# Designing a minibinder for a 23S rRNA methyltransferase

A protein surface that mixes hydrocarbon with charge is awkward to cover: a partner must exclude water from the nonpolar patches without stranding the polar groups beside them. Such a site lies across the strands and loops of this target, a 23S rRNA methyltransferase from Lactobacillales. All structures and outcomes here are computed predictions, and no binding has been measured.

The target sequence is: MKNWLKEGIQPTVVLVDPPRKGLTESFIKASSQTGADRIAYISCNVATMARDIKLYQELGYELQKVQPVDLFPQIHHVECVALLVRAD

The starting 68-residue minibinder is: GPGIIVIIINPKKSEKLRSAAARDLRDAVIEFADEASKDEMDEDKARELAKAVRSFRKVYGDDFYFPQ

Folding the sequences together gives this model.
Amino acid sequence: MKNWLKEGIQPTVVLVDPPRKGLTESFIKASSQTGADRIAYISCNVATMARDIKLYQELGYELQKVQPVDLFPQIHHVECVALLVRAD
Amino acid sequence: GPGIIVIIINPKKSEKLRSAAARDLRDAVIEFADEASKDEMDEDKARELAKAVRSFRKVYGDDFYFPQ
Repeated sequence: MKNWLKEGIQPTVVLVDPPRKGLTESFIKASSQTGADRIAYISCNVATMARDIKLYQELGYELQKVQPVDLFPQIHHVECVALLVRAD
Repeated sequence: GPGIIVIIINPKKSEKLRSAAARDLRDAVIEFADEASKDEMDEDKARELAKAVRSFRKVYGDDFYFPQ
């Protein structure tokens, strides 16, 4: 993350697939500082995803869509995929 | 770091993406994040993205990946 800013890299989309604990606040702030137009968030834990999305919203992103996906129905593995878009 | 981070800076260039898993992930991210996602078929794009992430993790593990 830090090297991206030093090299002047500005991503179009940042994809995160965090563990059940979700993202740290420092990661959310750093990823927001990249200036990415969109964030794609893949989660197996709705509670931590909702918490993390609220912080992204405070940092200028809007939640555009959330799509649940049942990847492996036989083992009841459901993930949610969210798209956040920069408000301006 | 807490998870996989994929950064797409120039989605039409991919000199270093020799892995099918990395190319599929880049393409799936572009499809899901496209402005044309007004389509009610966003579930299909979301499913393909989730599948691409799992394939990517099988190749690269849980480490950060930075396609350029």

Every mutation is in the binder. Each mutant is built from and compared with the current lead, initially the starting design.

## The first helix and the amino-terminal strand

The first mutant combines E15Q, A33V and D42T. Binder Glu15 has no steady contact, Ala33 meets target Val13 and Arg38, and Asp42 forms a salt bridge with target Lys65. The predicted consequence is greatly strengthened binding, and this becomes the lead. Val33 packs against both Val13 and Arg38, Thr42 grazes target Gln67, and Gln15 stays free. Valine may bury more nonpolar surface, but its contribution is not isolated.

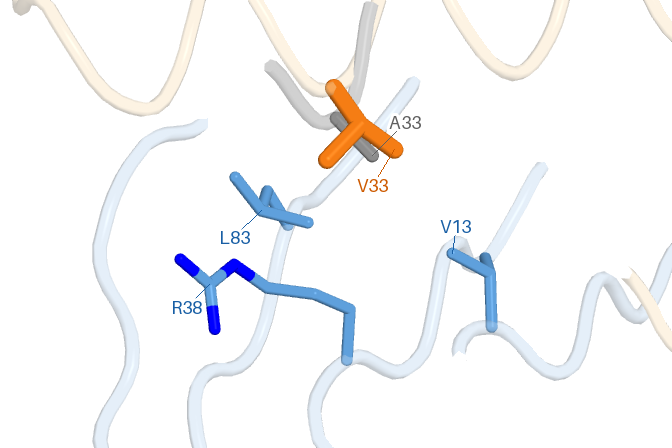
A33V beside target Val13, Arg38 and Leu83, with the old side chain gray, the new one orange and target residues blue. These views use one predicted model apiece and draw its polar contacts as dashes; the text counts only contacts that most of the models share.

Next come I4L and I7V. Binder Ile4 rests on target Pro18, Pro19, Leu23 and Phe27, while Ile7 packs against target Leu15 and pairs with its backbone. Predicted binding is equivalent, so the lead stays. Leu4 bonds backbone to backbone with target Asp17, whereas Val7 only brushes target Val13 and Val14; gains and losses may cancel.

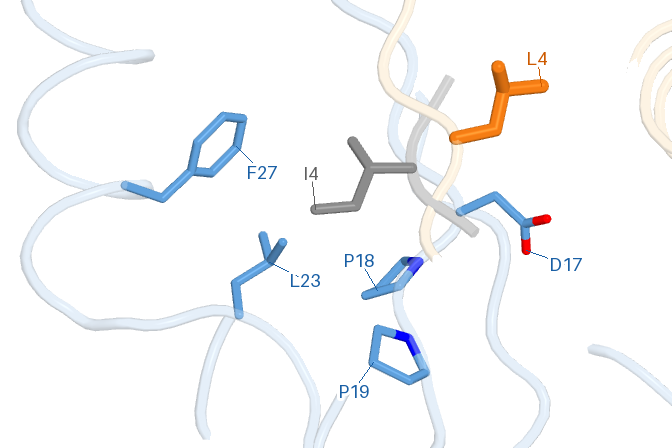
I4L with target Asp17, Pro18, Pro19, Leu23 and Phe27.

N10H and D39L replace binder Asn10, hydrogen-bonded to target Gln10 and Thr12, and Asp39, which grazes target Lys65. Computationally, this mutant binds less favorably than the current lead. His10 keeps the Gln10 bond and touches target Pro11 but loses the Thr12 bond; Leu39 lies against target Gln64. Added packing may be poor compensation for polar complementarity.

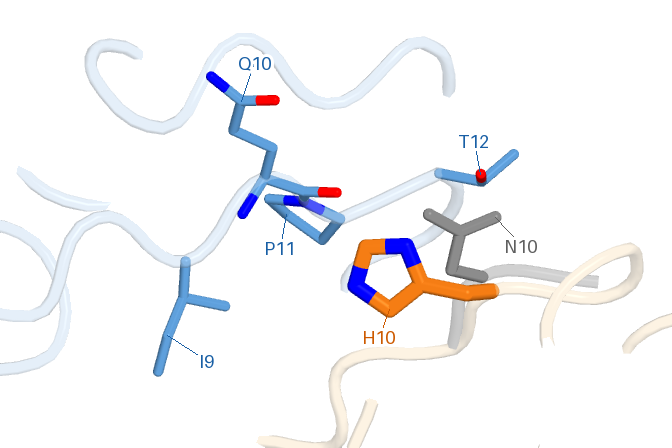
N10H with target Ile9, Gln10, Pro11 and Thr12.

I4P, I7V and I8V revisit binder Ile4 and Ile7 and add Ile8, which contacts target Trp4, Ile9 and Pro11. The modelled grip is no tighter or looser. Pro4 and Val8 touch only lightly, while Val7 preserves the Leu15 contacts. The bulk at positions 4 and 8 seems dispensable.

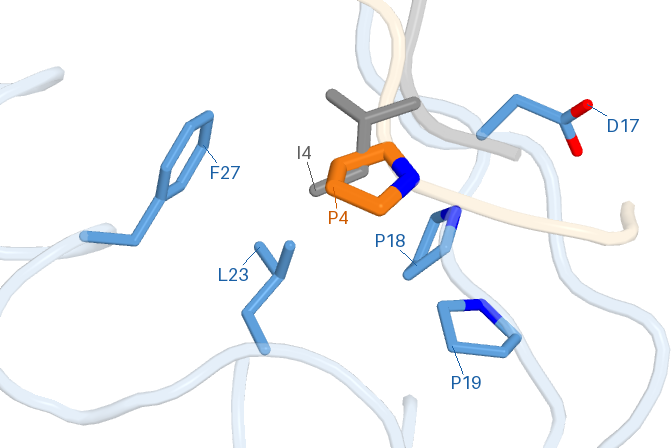
I4P with target Asp17, Pro18, Pro19, Leu23 and Phe27.

I7V now accompanies P11L and S37D. Binder Ile7 pairs with target Leu15, Pro11 rests on target Thr12, and Ser37 skims target Arg38, Gln64 and Leu83. The binder is predicted to hold about as tightly as the lead. Val7 stays paired, Leu11 reaches target Val13, and Asp37 bonds to Arg38 and Gln64. Lost packing at binder Val33 and Ala36 may offset these gains.

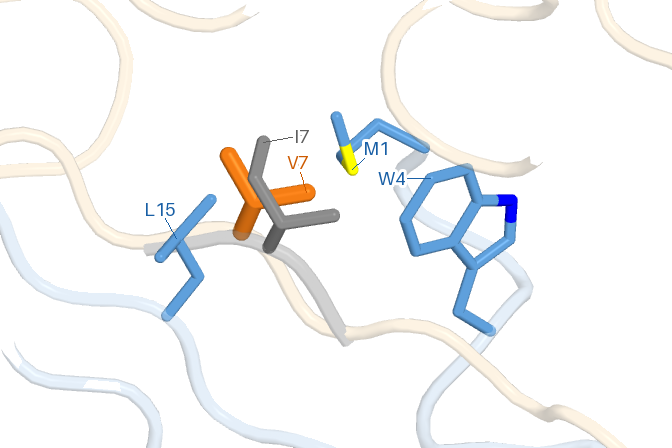
I7V with target Met1, Trp4 and Leu15.

## The second helix

A46L and R57Y alter binder Ala46, seated on target Gln67 and Val81, and Arg57, which binds both the carboxylate and backbone of target Asp17. The predicted result is severely weakened binding. Leu46 loses Val81; Tyr57 hydrogen-bonds to Asp17 and touches target Phe72 but cannot form a salt bridge. Crowding, lost charge or both could be responsible.

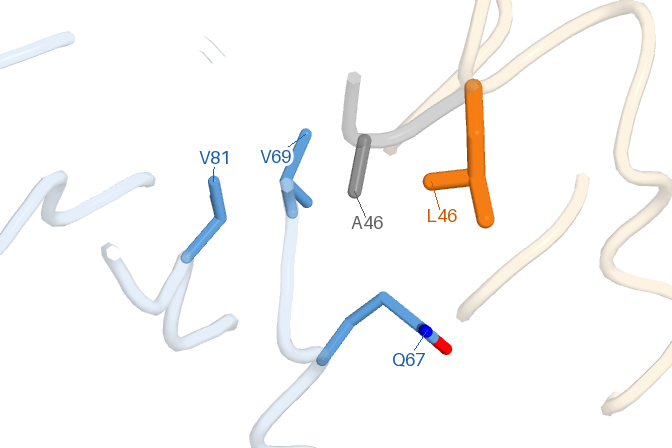
A46L with target Gln67, Val69 and Val81.

A46I, L49M and V53A change that same alanine, along with binder Leu49 and Val53, which both lean on target Ile42, with Val53 also touching Asp17. Against the current lead, predicted binding is far worse. No reliable bound arrangement emerges, so contacts cannot explain the result, although position 46 has again been enlarged.

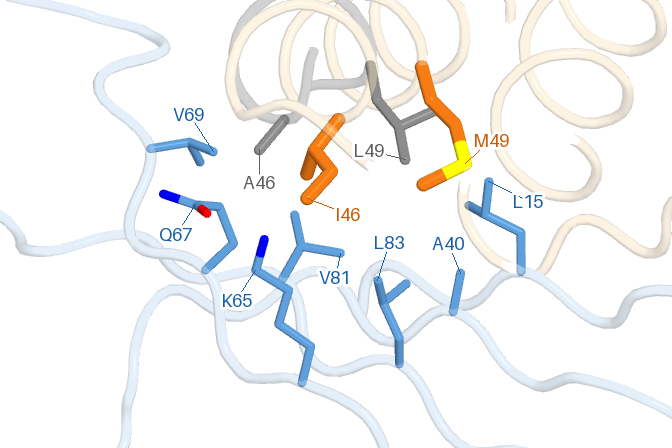
A46I and L49M with target Leu15, Gln67, Val69, Val81 and Leu83.

G1S and A50I replace binder Gly1, which brushes target Pro19, and Ala50, which touches target Leu71. Computationally, the mutant binds more favorably and becomes the lead. Ser1 merely grazes target Met1, but Ile50 spans target Ile42, Val69, Leu71 and Val81. Filling this hydrophobic patch is the likelier cause, though the mutations are not tested separately.

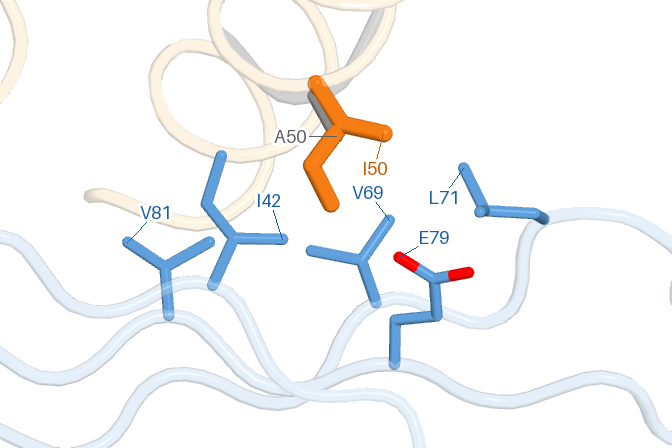
A50I with target Ile42, Val69, Leu71, Glu79 and Val81.

## The strand and the helix flanks

I9L and Q68E change binder Ile9, whose backbone bonds to target Thr12, and Gln68, which has no steady partner. The predicted grip is looser. Leu9 still bonds to Thr12 and Glu68 remains free, so the contacts offer no explanation. Leucine's lower strand propensity is one possibility.

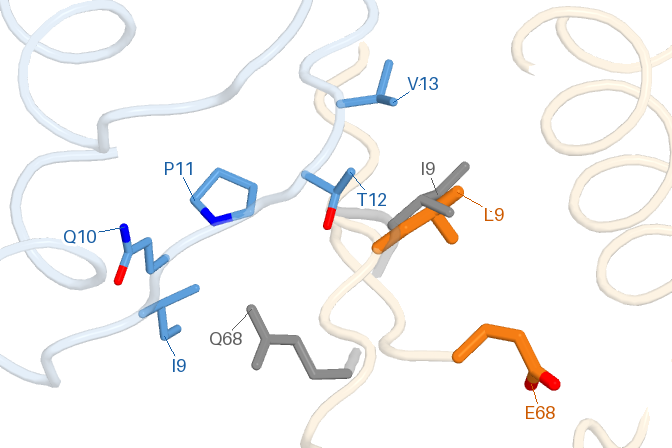
I9L and Q68E, with target Ile9, Gln10, Pro11, Thr12 and Val13.

V6W and R57F replace binder Val6, lying against target Trp4, and Arg57, the partner of target Asp17. The binder is predicted to hold more loosely than the lead. Trp6 reaches target Phe27, Ala30 and Ser31, but neighboring strand contacts disappear and Phe57 scarcely reaches Asp17. A disturbed strand or the missing salt bridge could account for it.

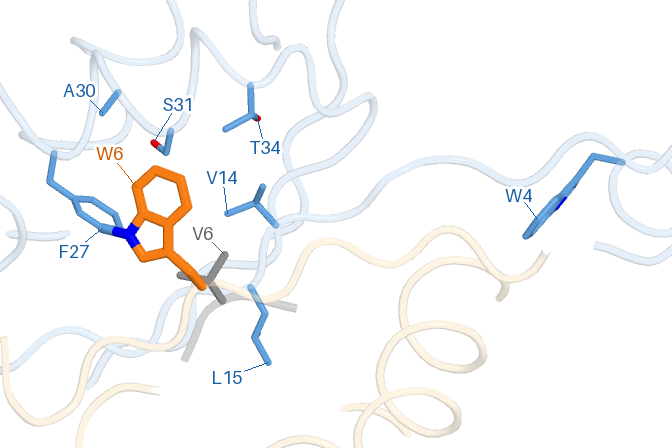
V6W with target Trp4, Phe27, Ala30 and Ser31.

I8F and A36V enlarge binder Ile8, on target Ile9 and Pro11, and Ala36, on target Lys65 and Leu83. The computed consequence is preserved binding. Phe8 adds target Thr12 and Val36 adds target Gln64, while binder Leu49 loses target Leu15. The extra bulk seems accommodated without net benefit.

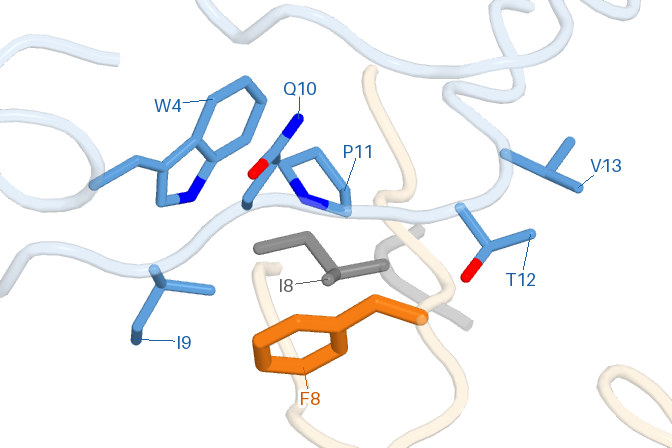
I8F with target Ile9, Pro11 and Thr12.

V29E and R57D put acids at binder Val29, which packs against target Val13, and at Arg57, opposite target Asp17. Predicted binding is far worse. The binder shifts, Glu29 hardly reaches Val13, and Asp57 has no steady partner. A carboxylate plausibly suits neither a hydrocarbon surface nor a neighboring acid.

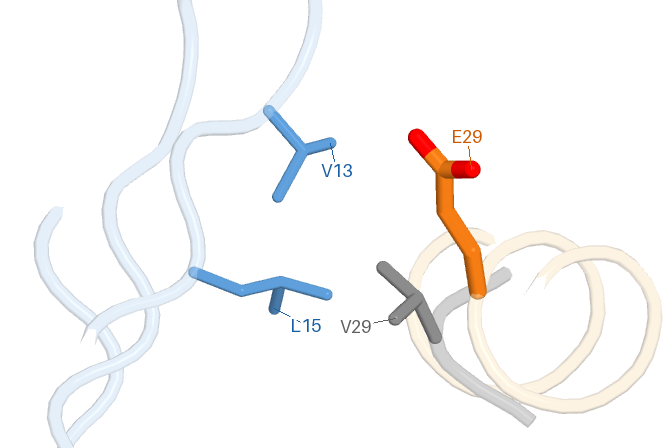
V29E with target Val13 and Leu15.

I8L and R54Y change binder Ile8, on target Ile9 and Pro11, and Arg54, salt-bridged to target Asp17 and Glu79. Computationally, the mutant binds comparably to the current lead. Leu8 moves to target Val14, Tyr54 loses contact, and binder Ile7 regains backbone pairing with target Leu15, absent in this lead. Arg54's bridges appear expendable here, perhaps because the strand compensates.

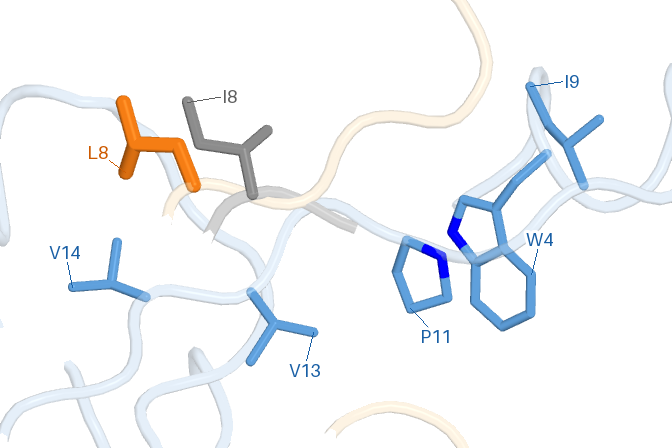
I8L with target Ile9, Pro11 and Val14.

## Strand pairing and the rim

I7V and P67L alter binder Ile7, packed against target Leu15, and Pro67, which has no steady contact. The predicted grip is tighter, and the mutant becomes the lead. Val7 pairs with the backbone of Leu15, and binder Ile5 with that of target Asp17; Leu67 stays off the target. Because earlier I7V mutants bring no gain, an indirect effect of Leu67 or the changed background may matter.

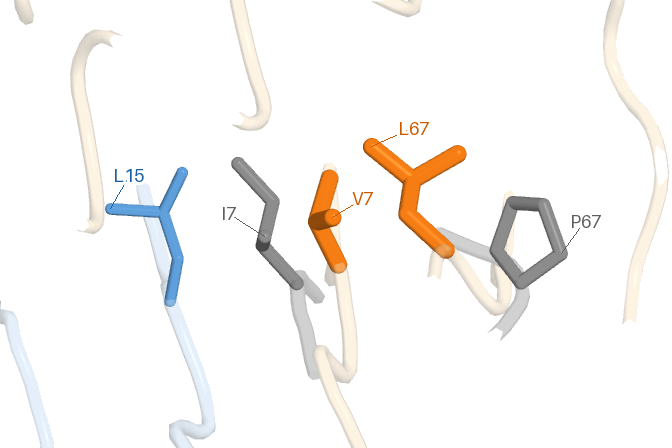
I7V and P67L, with target Leu15.

P2V and A36L replace binder Pro2, which lacks a steady partner, and Ala36, on target Lys65 and Leu83. The binder is predicted to hold far more loosely. Val2 brushes target Pro19, and Leu36 keeps alanine's partners, but binder Asp39 and Glu40 lose their bonds to Lys65. Leucine, longer than the tolerated valine, may push that loop away, though P2V could contribute.

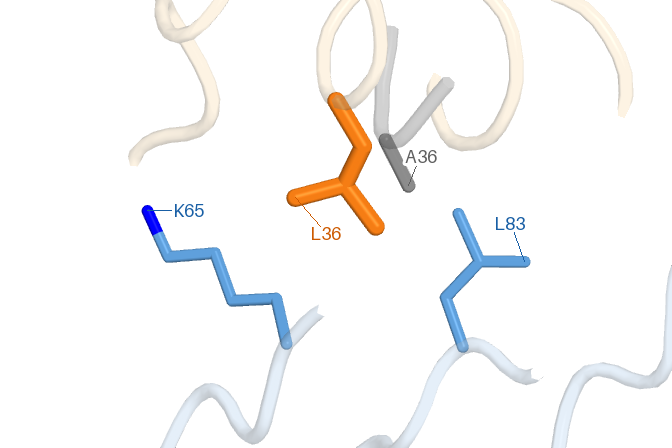
A36L with target Lys65 and Leu83.

N10Q and K38M change binder Asn10, now just grazing target Thr12, and Lys38, which makes no steady contact. The predicted consequence is weakened binding. Gln10 skims target Ile9 through Thr12, Met38 stays free, and binder Pro11 loses target Gln10. As with histidine, a larger residue may fit poorly here.

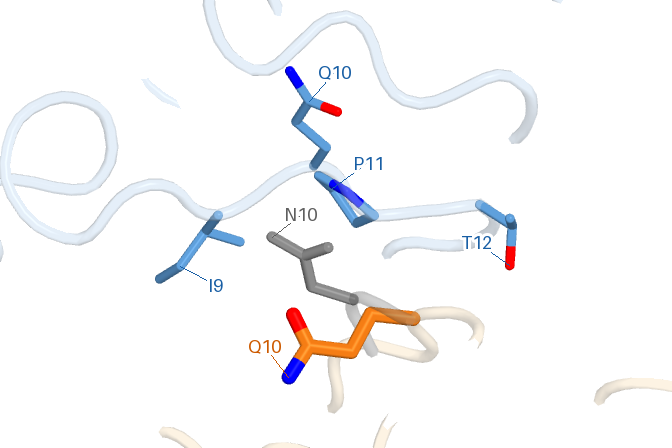
N10Q with target Ile9, Gln10, Pro11 and Thr12.

I5L, S37E and Y60F involve binder Ile5, backbone-paired with target Asp17, Ser37, lightly touching target Arg38, Gln64 and Leu83, and Tyr60, away from the target. Predicted binding matches the lead's, which stays. Leu5 keeps the pairing, Phe60 stays free, and Glu37 forms a salt bridge with Arg38. As with Asp37, the bridge may barely repay the cost of shedding water.

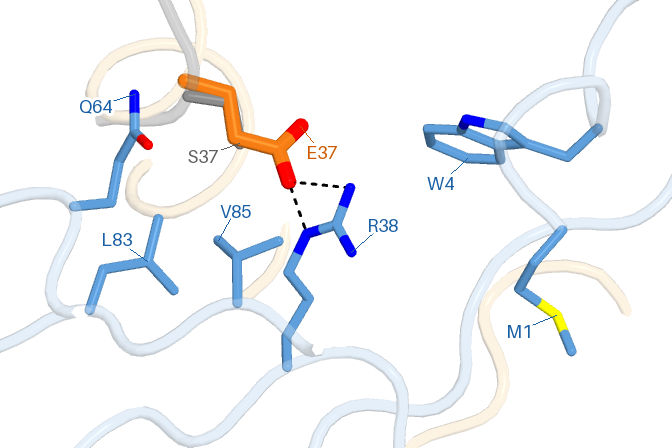
S37E with target Arg38, Gln64 and Leu83.

V7F and R26A replace binder Val7, paired with target Leu15, and Arg26, which brushes target Gln10. Computationally, the mutant binds less favorably than the current lead. Phe7 loses Leu15 and only grazes target Val13 and Val14, while Ala26 has no steady contact. The ring may be too large here, although R26A could share the cost.

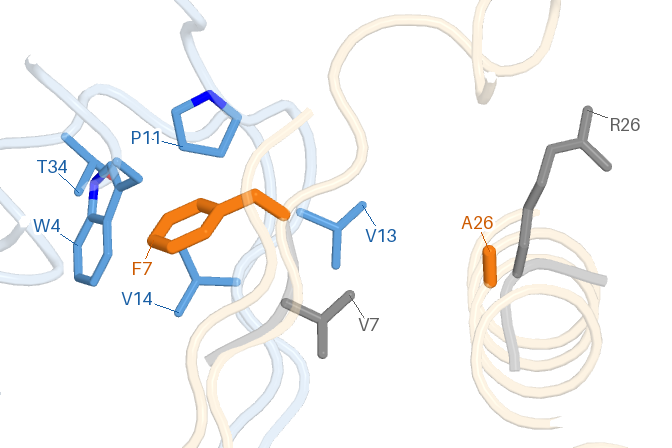
V7F and R26A with target Trp4, Val13 and Val14, the old binder overlaid on the new pose.

## The assembled interface

The best design carries G1S, I7V, E15Q, A33V, D42T, A50I and P67L. Its interface is modelled with confidence, and its predicted binding is far better than the starting design's.

Its sequence is: SPGIIVVIINPKKSQKLRSAAARDLRDAVIEFVDEASKDEMTEDKARELIKAVRSFRKVYGDDFYFLQ

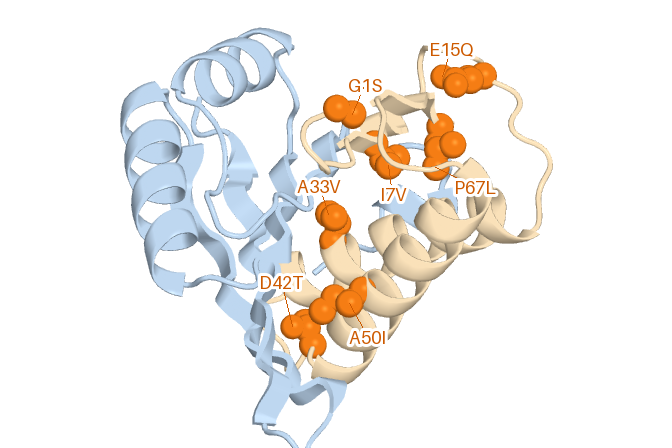
The final complex, with the target pale blue, the binder pale orange and side chains that differ from the start as orange spheres.

## What the target asks of a binder

The predictions favor a strand that pairs through binder positions 5, 7 and 9 with target Asp17, Leu15 and Val13, with valine or isoleucine at 7. They favor aliphatic helix faces: binder Val29 and Val33 over target Val13, and Leu49, Ile50 and Val53 around target Ile42, with Ile50 also covering target Val69, Leu71 and Val81. Binder position 46 is best kept as alanine, 36 as alanine or valine, and 10 as asparagine. Arg57 should face target Asp17, since every mutant lacking it is predicted to bind worse.

Binder positions 4, 8 and 37 appear permissive. The changes to avoid are added bulk at 46, leucine at 36, large rings at 6 or 7, and acids at 29 or 57. Because mutations are always tested in groups, each of these preferences remains an inference.